Substitutions in a minibinder against a CopG family protein

The target is a ribbon-helix-helix protein of the CopG family from Eubacteriales, possibly just one domain of it. Its site is mostly helical, with a hydrophobic patch, several acidic side chains and some basic ones.

Target sequence: MRKRSVGINVRVSVTEKRKMTLMAKRCGLSLSEYLRQRALGYEPGGHPPKEVFDVLDKLDEMAESCSVRDGAAINAQTDRLRDLLIGGN

Starting minibinder, 92 residues: MKRRWREYARLLRRAGYSPEFVRKLFRYARSDRPLSREELRELIRLMKENGLPERHYAYLEYRAEKGGKASKRGVRSMLRQIIEKLVEAARR

In silico complex, binder last:
């Protein structure tokens, strides 16, 4: 027996379906799952904690005050972290 | 770098991103100064309108709410990473 046993029908224009499909693809989700998450108030892919962004800001500040070599090494790691935070798929 | 970014902008417009969004995204990703709160909110609005997931603009929201001085590198680097991801997706 299916976990989700009730269907919902929503009529949309061709343009709306295309846009919704694109939005779901950009999140790495099926259209149905994307719509379910948005309608229930969930953000697809989650929301990083604010503490992560605060640490990134502090690391950027440290990189500015380090030697060129050490600053570049820090920047490489923070850039990798930024990629992980926005990539996901 | 100038030629590559022009190609990227053209690619994103062909992929269906609005001209205003593409123009502002590349403009702000090249900025040598911190973006104002108003500029951040404008870019966030454009990102939402163009269907980008929250993880792409979450940091911008954090900066817009926090305010104050920050390294110009943080926002600029995030925007450049976003550009790379959008281009990669559009090339598929």
């Amino acid at each position: 027996m299916r976990k989700r046993s009730v269907g919902i029908n929503v009529r949309v224009s061709v343009t709306e379906k295309r846009k919704m499909t694109l939005m779901a693809k950009r999140c790495g989700l099926s259209l149905s799952e994307y719509l379910r998450q948005r309608a229930l108030g969930y953000e697809p892919g989650g929301h990083p904690p604010k503490e992560v962004f605060d640490v990134l800001d502090k690391l950027d500040e440290m990189a500015e005050s380090c030697s060129v070599r050490d600053g570049a090494a820090i920047n490489a790691q923070t850039d990798r972290l930024r990629d992980l935070l926005i990539g996901g798929n | 770098m100038k030629r590559r970014w022009r190609e990227y902008a053209r690619l994103l417009r062909r992929a269906g991103y609005s001209p205003e969004f593409v123009r502002k995204l590349f403009r702000y990703a090249r900025s040598d100064r911190p973006l104002s709160r108003e500029e951040l909110r404008e870019l966030i609005r454009l990102m939402k309108e163009n269907g980008l997931p929250e993880r792409h603009y979450a940091y911008l929201e954090y900066r817009a709410e926090k305010g104050g001085k920050a390294s110009k590198r943080g926002v600029r680097s995030m925007l450049r990473q976003i550009i790379e991801k959008l281009v990669e997706a559009a090339r598929r």

Initially, binder helix 4 lies against target Phe53, Asp54 and Asp57, while helix 5 meets target Asp79, Arg82, Asp83 and Ile86. All structures and outcomes here are computed rather than measured. Each candidate is compared with the parent sequence, the best design so far. Residues belong to the binder unless marked as the target's.

True or false: together, Tyr17 to Arg, Arg55 to Ile and His56 to Val change binding very little.

Result: False; predicted binding deteriorates, and the parent stays. Loop residue 17 loses its hydrogen bond and packing with target Arg26, which may repel an arginine. On helix 4, Ile55 and Val56 cannot replace the side-chain hydrogen bonds to the backbone of target Ile86. Any of these losses could contribute.

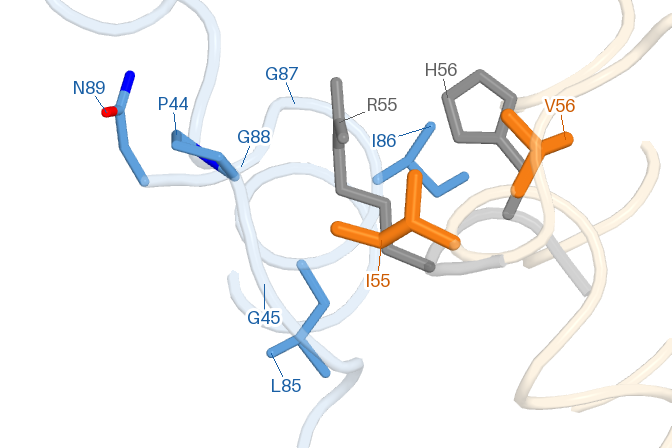
Arg55 to Ile and His56 to Val near target Leu85 and Ile86, with old side chains gray, new ones orange and target residues blue. Each close-up shows one of several predicted models, with close polar atoms joined by dashes; the text counts only contacts that most of the models share.

With Leu52 to Asn, Glu65 to Asp and Gly74 to Asp, is the candidate a stronger binder than the parent sequence, or a weaker one?

Result: A far weaker one, by prediction, and it is dropped. It cannot be placed reliably on the target, so its contacts are unknown. In the parent, Leu52 grazes target Arg26, Glu65 pairs with target Lys50, and Gly74 on helix 5 lies near target Asp60, where an aspartate might bring crowding and repulsion.

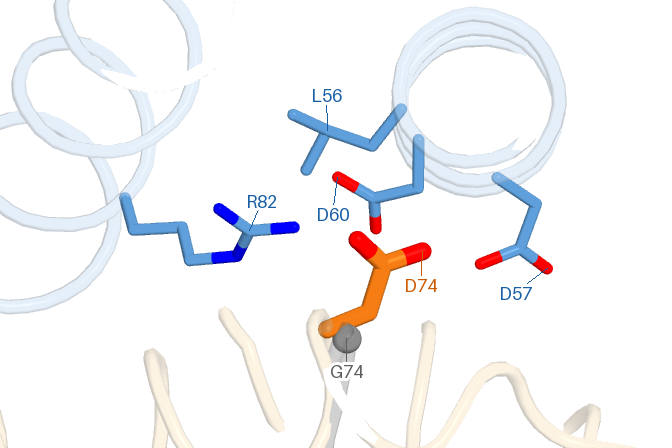
Gly74 to Asp, laid onto the parent's pose, near target Asp57, Asp60 and Arg82.

Would Tyr17 to Phe, Met78 to Trp and Gln81 to Arg help or hurt the interaction?

Result: Help, in the model, and this becomes the parent. On helix 5, Trp78 keeps methionine's contacts with target Arg82 and Ile86 and also reaches target Phe53 and Leu85, apparently filling the hydrophobic patch better. Arg81 trades a hydrogen bond to the backbone of target Asp79 for a salt bridge with target Asp83. Phe17, lacking a hydroxyl, gives up the hydrogen bond to target Arg26. The credit cannot be divided.

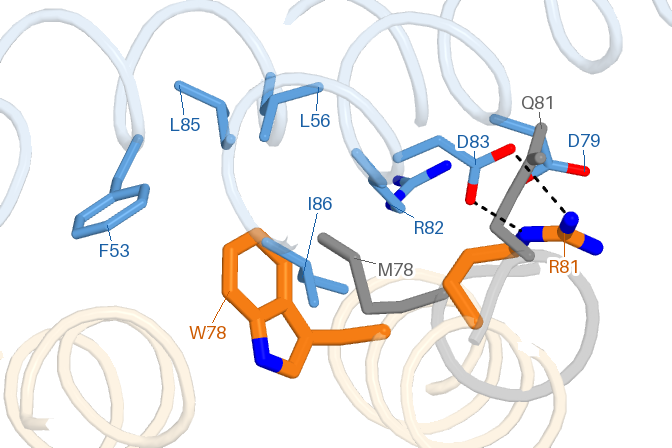
Met78 to Trp and Gln81 to Arg with target Phe53, Asp83, Leu85 and Ile86.

True or false: Arg14 to Glu, Arg63 to Asn and Ser77 to Asp leave binding much as it is.

Result: False; modelled binding deteriorates, so none is kept. Asn63 on helix 4 loses the salt bridge to target Asp57, and Asp77 on helix 5 puts negative charge beside target Asp79. Both seem poorly suited to this acidic surface. Residue 14 makes no lasting contact in either form.

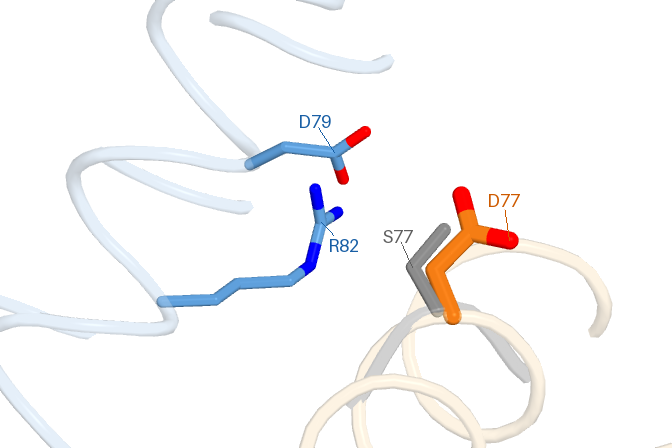
Ser77 to Asp beside target Asp79 and Arg82.

Which better describes the candidate with Phe17 to Leu, Leu52 to Asp and Glu65 to Asp: stronger than the parent, or weaker?

Result: Weaker in the prediction, and the parent stands. Both loop positions, 17 and 52, lose touch with target Arg26. On helix 4, Asp65 keeps its charge but loses the salt bridge to target Lys50, probably because it is shorter than glutamate.

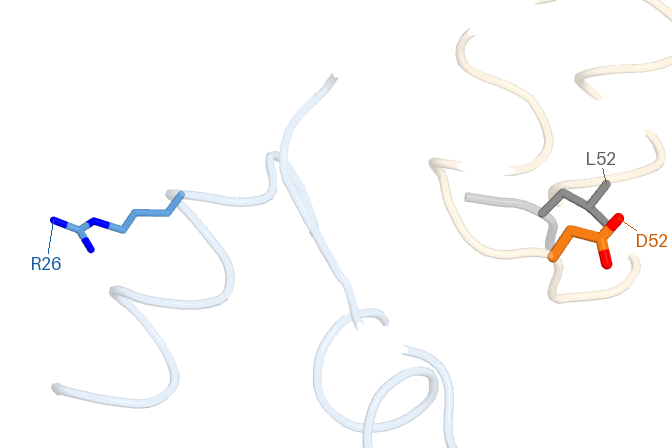
Leu52 to Asp with target Arg26.

Would Ser77 to Arg and Lys85 to His help or hurt?

Result: They are predicted to help, and both carry forward. Arg77 forms a salt bridge with target Asp79 and rests against target Asn75, taking over from Arg73, which now meets target Glu64. That pairing may offset the nearby positive charge of target Arg82. Farther along helix 5, His85 keeps lysine's contact with target Ile86 but loses target Gly87.

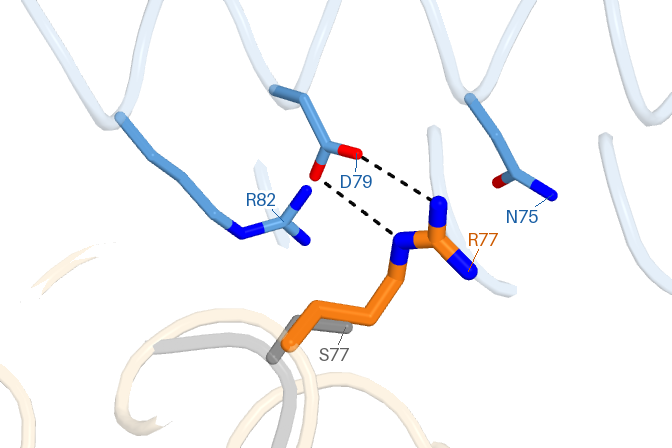
Ser77 to Arg among target Asn75, Asp79 and Arg82.

True or false: Tyr8 to Phe, Ala15 to Thr and Glu54 to Gln change binding very little.

Result: True, as computed, and the parent is retained. Positions 8 and 15 on helix 1 make no persistent contact before or after. Gln54 on helix 4 still lies against target His47, although glutamate's hydrogen bond to it is gone.

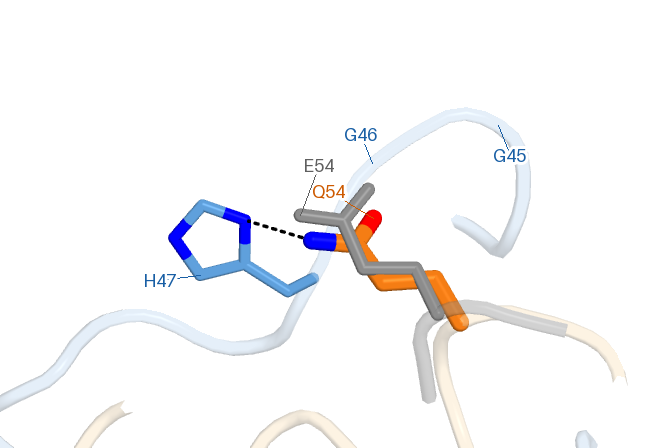
Glu54 to Gln near target Gly45, Gly46 and His47.

Do Glu54 to Gln and Arg55 to Gln make a stronger binder or a weaker one?

Result: Neither; predicted binding is equivalent, and the parent stays. Gln54 remains against target His47, while Gln55 loses arginine's hydrogen bonds to the backbone of target Cys27 and Ile86. Those bonds appear dispensable in this setting.

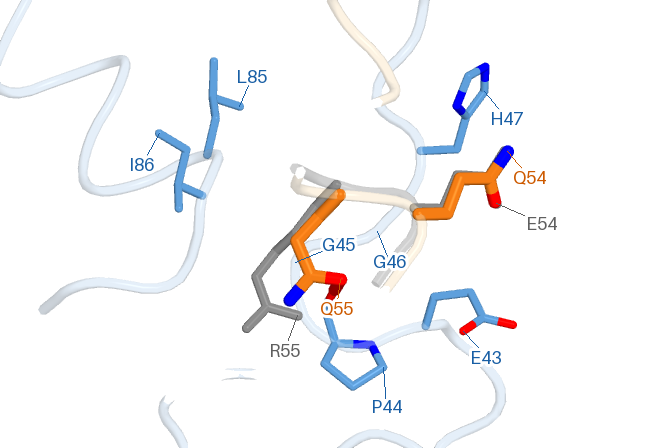
Arg55 to Gln and Glu54 to Gln with target Gly45, His47, Leu85 and Ile86.

Would Lys48 to Arg, combined with Glu54 to Gln and Arg55 to Gln, help or hurt?

Result: Neither, really; modelled binding is about the same, and nothing is adopted. Arg48 on helix 3, like the lysine, finds no regular partner. Gln54 preserves the hydrogen bond to target His47, and Gln55 bonds to target Gln37 in place of the backbone.

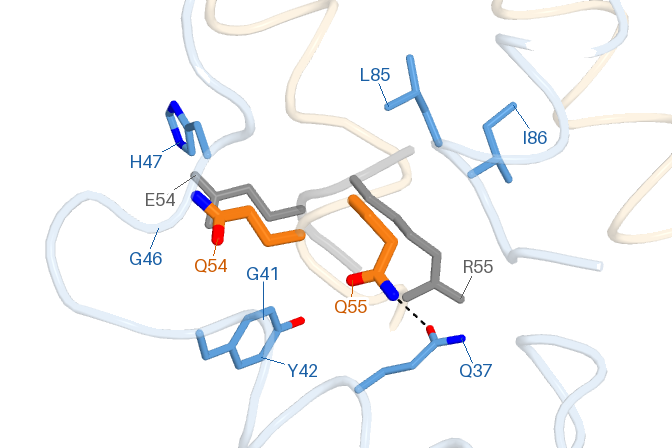
Arg55 to Gln and Glu54 to Gln with target Gln37, His47 and Ile86.

True or false: Leu52 to Tyr and His85 to Gln make little difference to binding.

Result: False; binding is expected to deteriorate, and the parent remains. Tyr52 settles on target Met23, whereas leucine only brushes target Arg26. Gln85 keeps contact with target Ile86 and adds hydrogen bonds to target Arg26 and Asp83. Lys66 loses its salt bridge to target Asp54, but the contacts do not readily explain the decline.

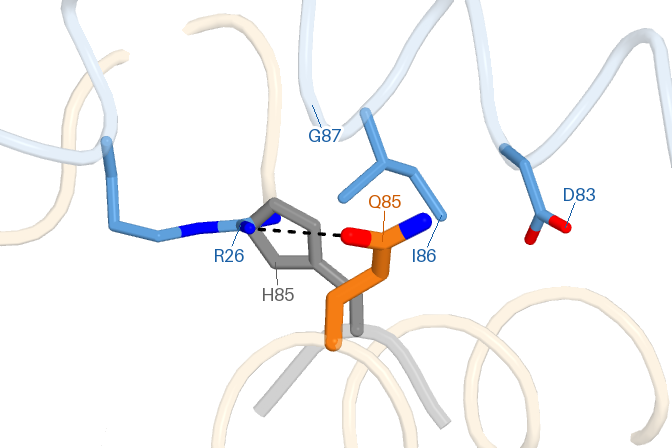
His85 to Gln with target Arg26, Asp83 and Ile86.

Is the candidate with Pro53 to Asn and Ala89 to Asp stronger than the parent, or weaker?

Result: Neither; it is predicted to bind equivalently and is set aside. Loop residue 53 loses its packing with target Cys27, and residue 89 on helix 5 its faint contact with target Lys25. Neither contact seems essential.

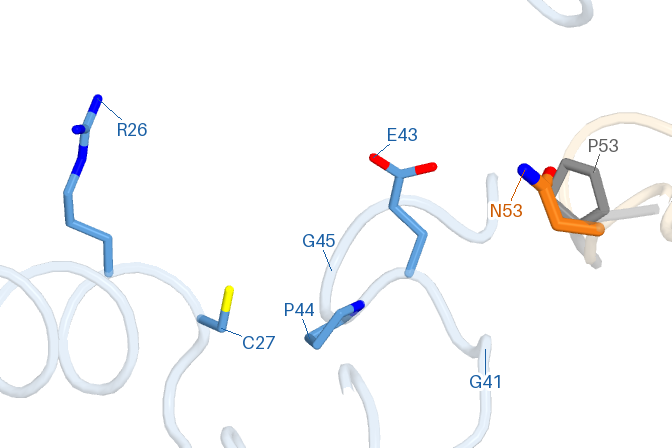
Pro53 to Asn near target Arg26, Cys27 and Gly45.

Would Ala15 to Thr, Lys48 to Arg and Glu54 to Gln help or hurt the interaction?

Result: Help, by prediction, giving a new parent. Residue 48, previously unengaged, makes a salt bridge with target Glu43 and a backbone hydrogen bond to target Arg38. Gln54 exchanges the hydrogen bond to target His47 for a backbone-to-backbone one with target Pro44. Thr15 skims the helix around target Lys19, and Phe17 now sits against target Lys19 and Met23. Each substitution has already appeared in a neutral candidate, so the benefit probably depends on the combination.

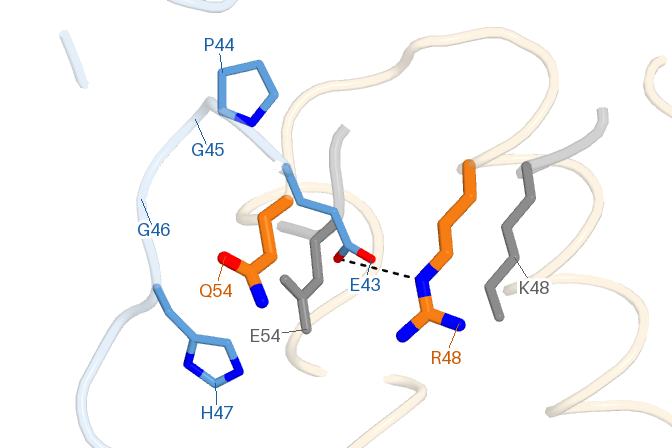
Glu54 to Gln and Lys48 to Arg along target Glu43, Pro44 and His47.

True or false: Thr15 to Val, Ala58 to Met and Ile82 to Val hardly alter binding.

Result: False; computed binding deteriorates, and the parent is kept. Met58 on helix 4 extends beyond alanine's contacts to target Pro48 and Leu85, Val15 meets target Arg26, and Val82 stays on target Ile86. However, the binder shifts, separating Phe17 from target Lys19 and Met23 and breaking the bond from Arg48 to target Arg38. The added packing may not repay that displacement.

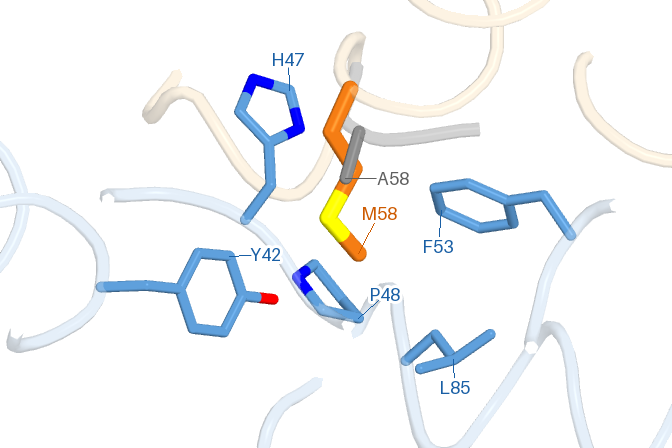
Ala58 to Met among target His47, Pro48, Phe53 and Leu85.

Do Arg48 to Tyr, His56 to Thr and Tyr62 to Leu give a stronger binder or a weaker one?

Result: A weaker one in the model, so the parent stays. Uncharged Tyr48 bonds to target Arg38 but loses the salt bridge to target Glu43. The shorter Thr56 loses hydrogen bonds to target Arg26 and Ile86. Leu62 still touches target Phe53 but has no hydroxyl to offer target Asp54. Each loss plausibly contributes.

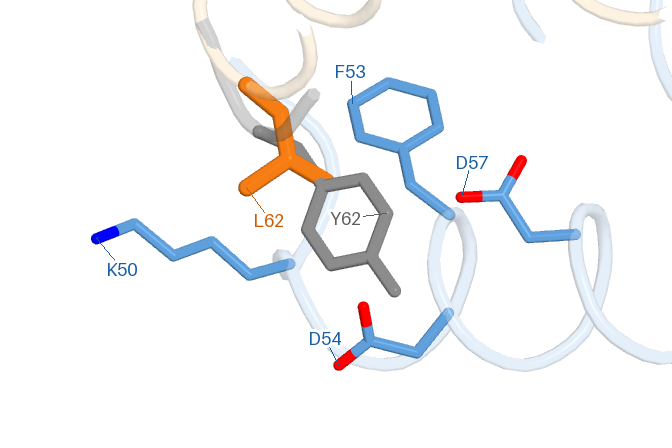
Tyr62 to Leu beside target Phe53, Asp54 and Asp57.

Would Thr15 to Asp, Ile82 to Tyr and His85 to Tyr help or hurt?

Result: Neither, really; predicted binding holds level, and the parent is unchanged. Both tyrosines maintain packing on target Ile86, though histidine's hydrogen bonds to target Arg26 and Asp83 disappear. The backbones of Asp15, Gly16 and Asn50 now bond to target Arg26, perhaps compensating.

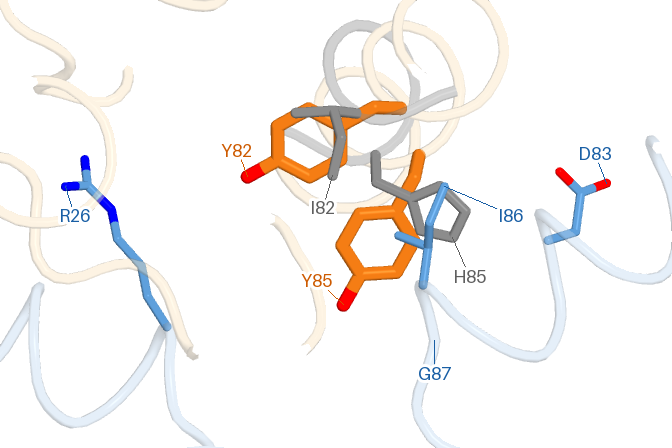
His85 to Tyr and Ile82 to Tyr with target Arg26, Asp83 and Ile86.

True or false: Gly74 to Ala, Trp78 to Leu and His85 to Arg change binding very little.

Result: False; predicted binding deteriorates sharply, and none is kept. Tryptophan spans target Phe53, Leu56, Arg82, Leu85 and Ile86, whereas Leu78 merely brushes target Arg82 and Ile86. Arg85 forms a salt bridge with target Asp83 but leaves target Arg26, and Ala74 retains glycine's faint contacts. An underfilled hydrophobic patch is the likeliest cause, though it is not tested alone.

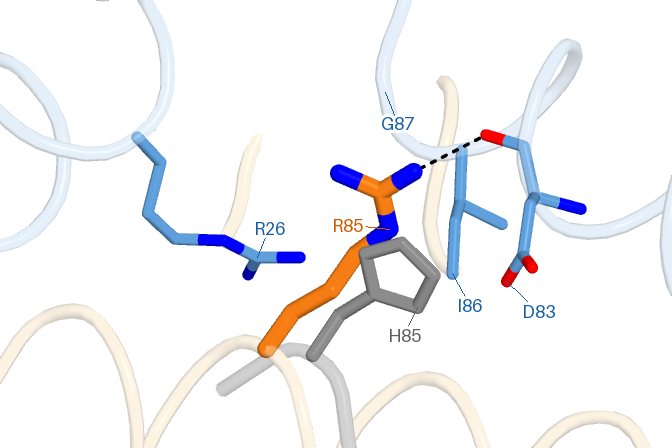
His85 to Arg with target Arg26, Asp83 and Ile86.

With Phe17 to Tyr, Gly74 to Asp and Arg77 to Asn, is the candidate stronger than the parent, or weaker?

Result: Far weaker, as modelled, and the parent stands. Asn77 loses the salt bridge to target Asp79 and the surrounding packing. Asp74 loses glycine's light contact with target Asp60 and Arg82, and Tyr17 leaves target Lys19 and Met23 for target Arg26. Making helix 5 less positive opposite acidic residues probably contributes.

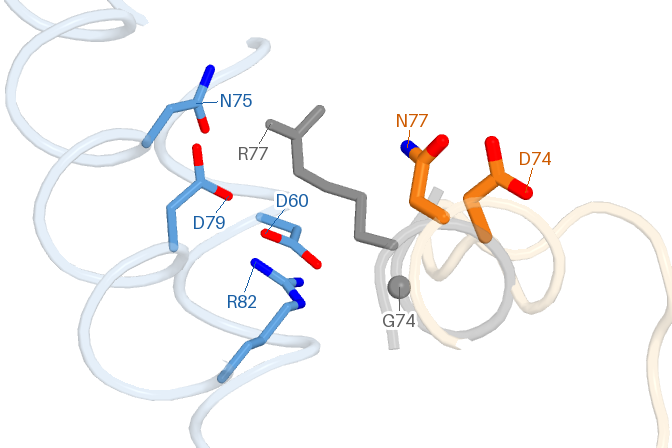
Arg77 to Asn and Gly74 to Asp near target Asp60, Asn75, Asp79 and Arg82.

The best design overall is predicted to bind far better than the start, with a confidently modelled interface. It carries Ala15 to Thr, Tyr17 to Phe, Lys48 to Arg, Glu54 to Gln, Ser77 to Arg, Met78 to Trp, Gln81 to Arg and Lys85 to His.

Final sequence: MKRRWREYARLLRRTGFSPEFVRKLFRYARSDRPLSREELRELIRLMRENGLPQRHYAYLEYRAEKGGKASKRGVRRWLRRIIEHLVEAARR

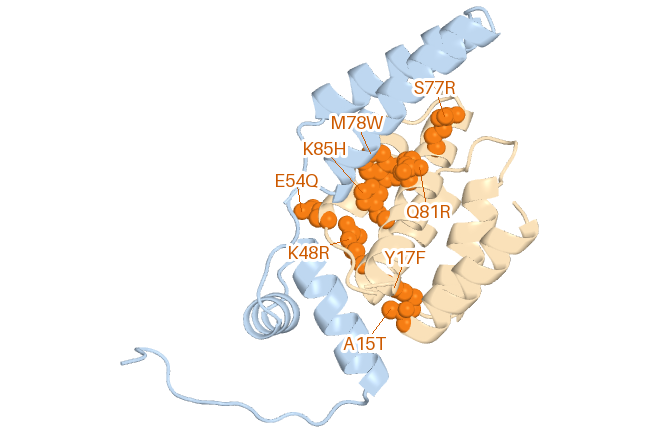
The final complex, with the target pale blue, the binder pale orange and side chains that differ from the start as orange spheres.

The predictions favor an interface carried by helices 4 and 5. On helix 5, they favor a large aromatic at 78 for the hydrophobic patch, with arginines at 77 and 81 facing target Asp79 and Asp83. On helix 4, they favor keeping His56 and Tyr62, whose rings both pack and hydrogen bond, along with long charged side chains: Arg63 for target Asp57 and Glu65 for target Lys50. Thr15, Arg48 and Gln54 together extend the interface, while positions 53 and 55 tolerate some polar replacements.

The predictions disfavor shrinking residue 78, placing acids at 74 or 77, and adding bulk at 58 when the binder shifts with it. Every candidate replacing Gly74 or Leu52 also fares worse, so both are safer retained. Because substitutions always come in groups here, each single-position preference remains an inference.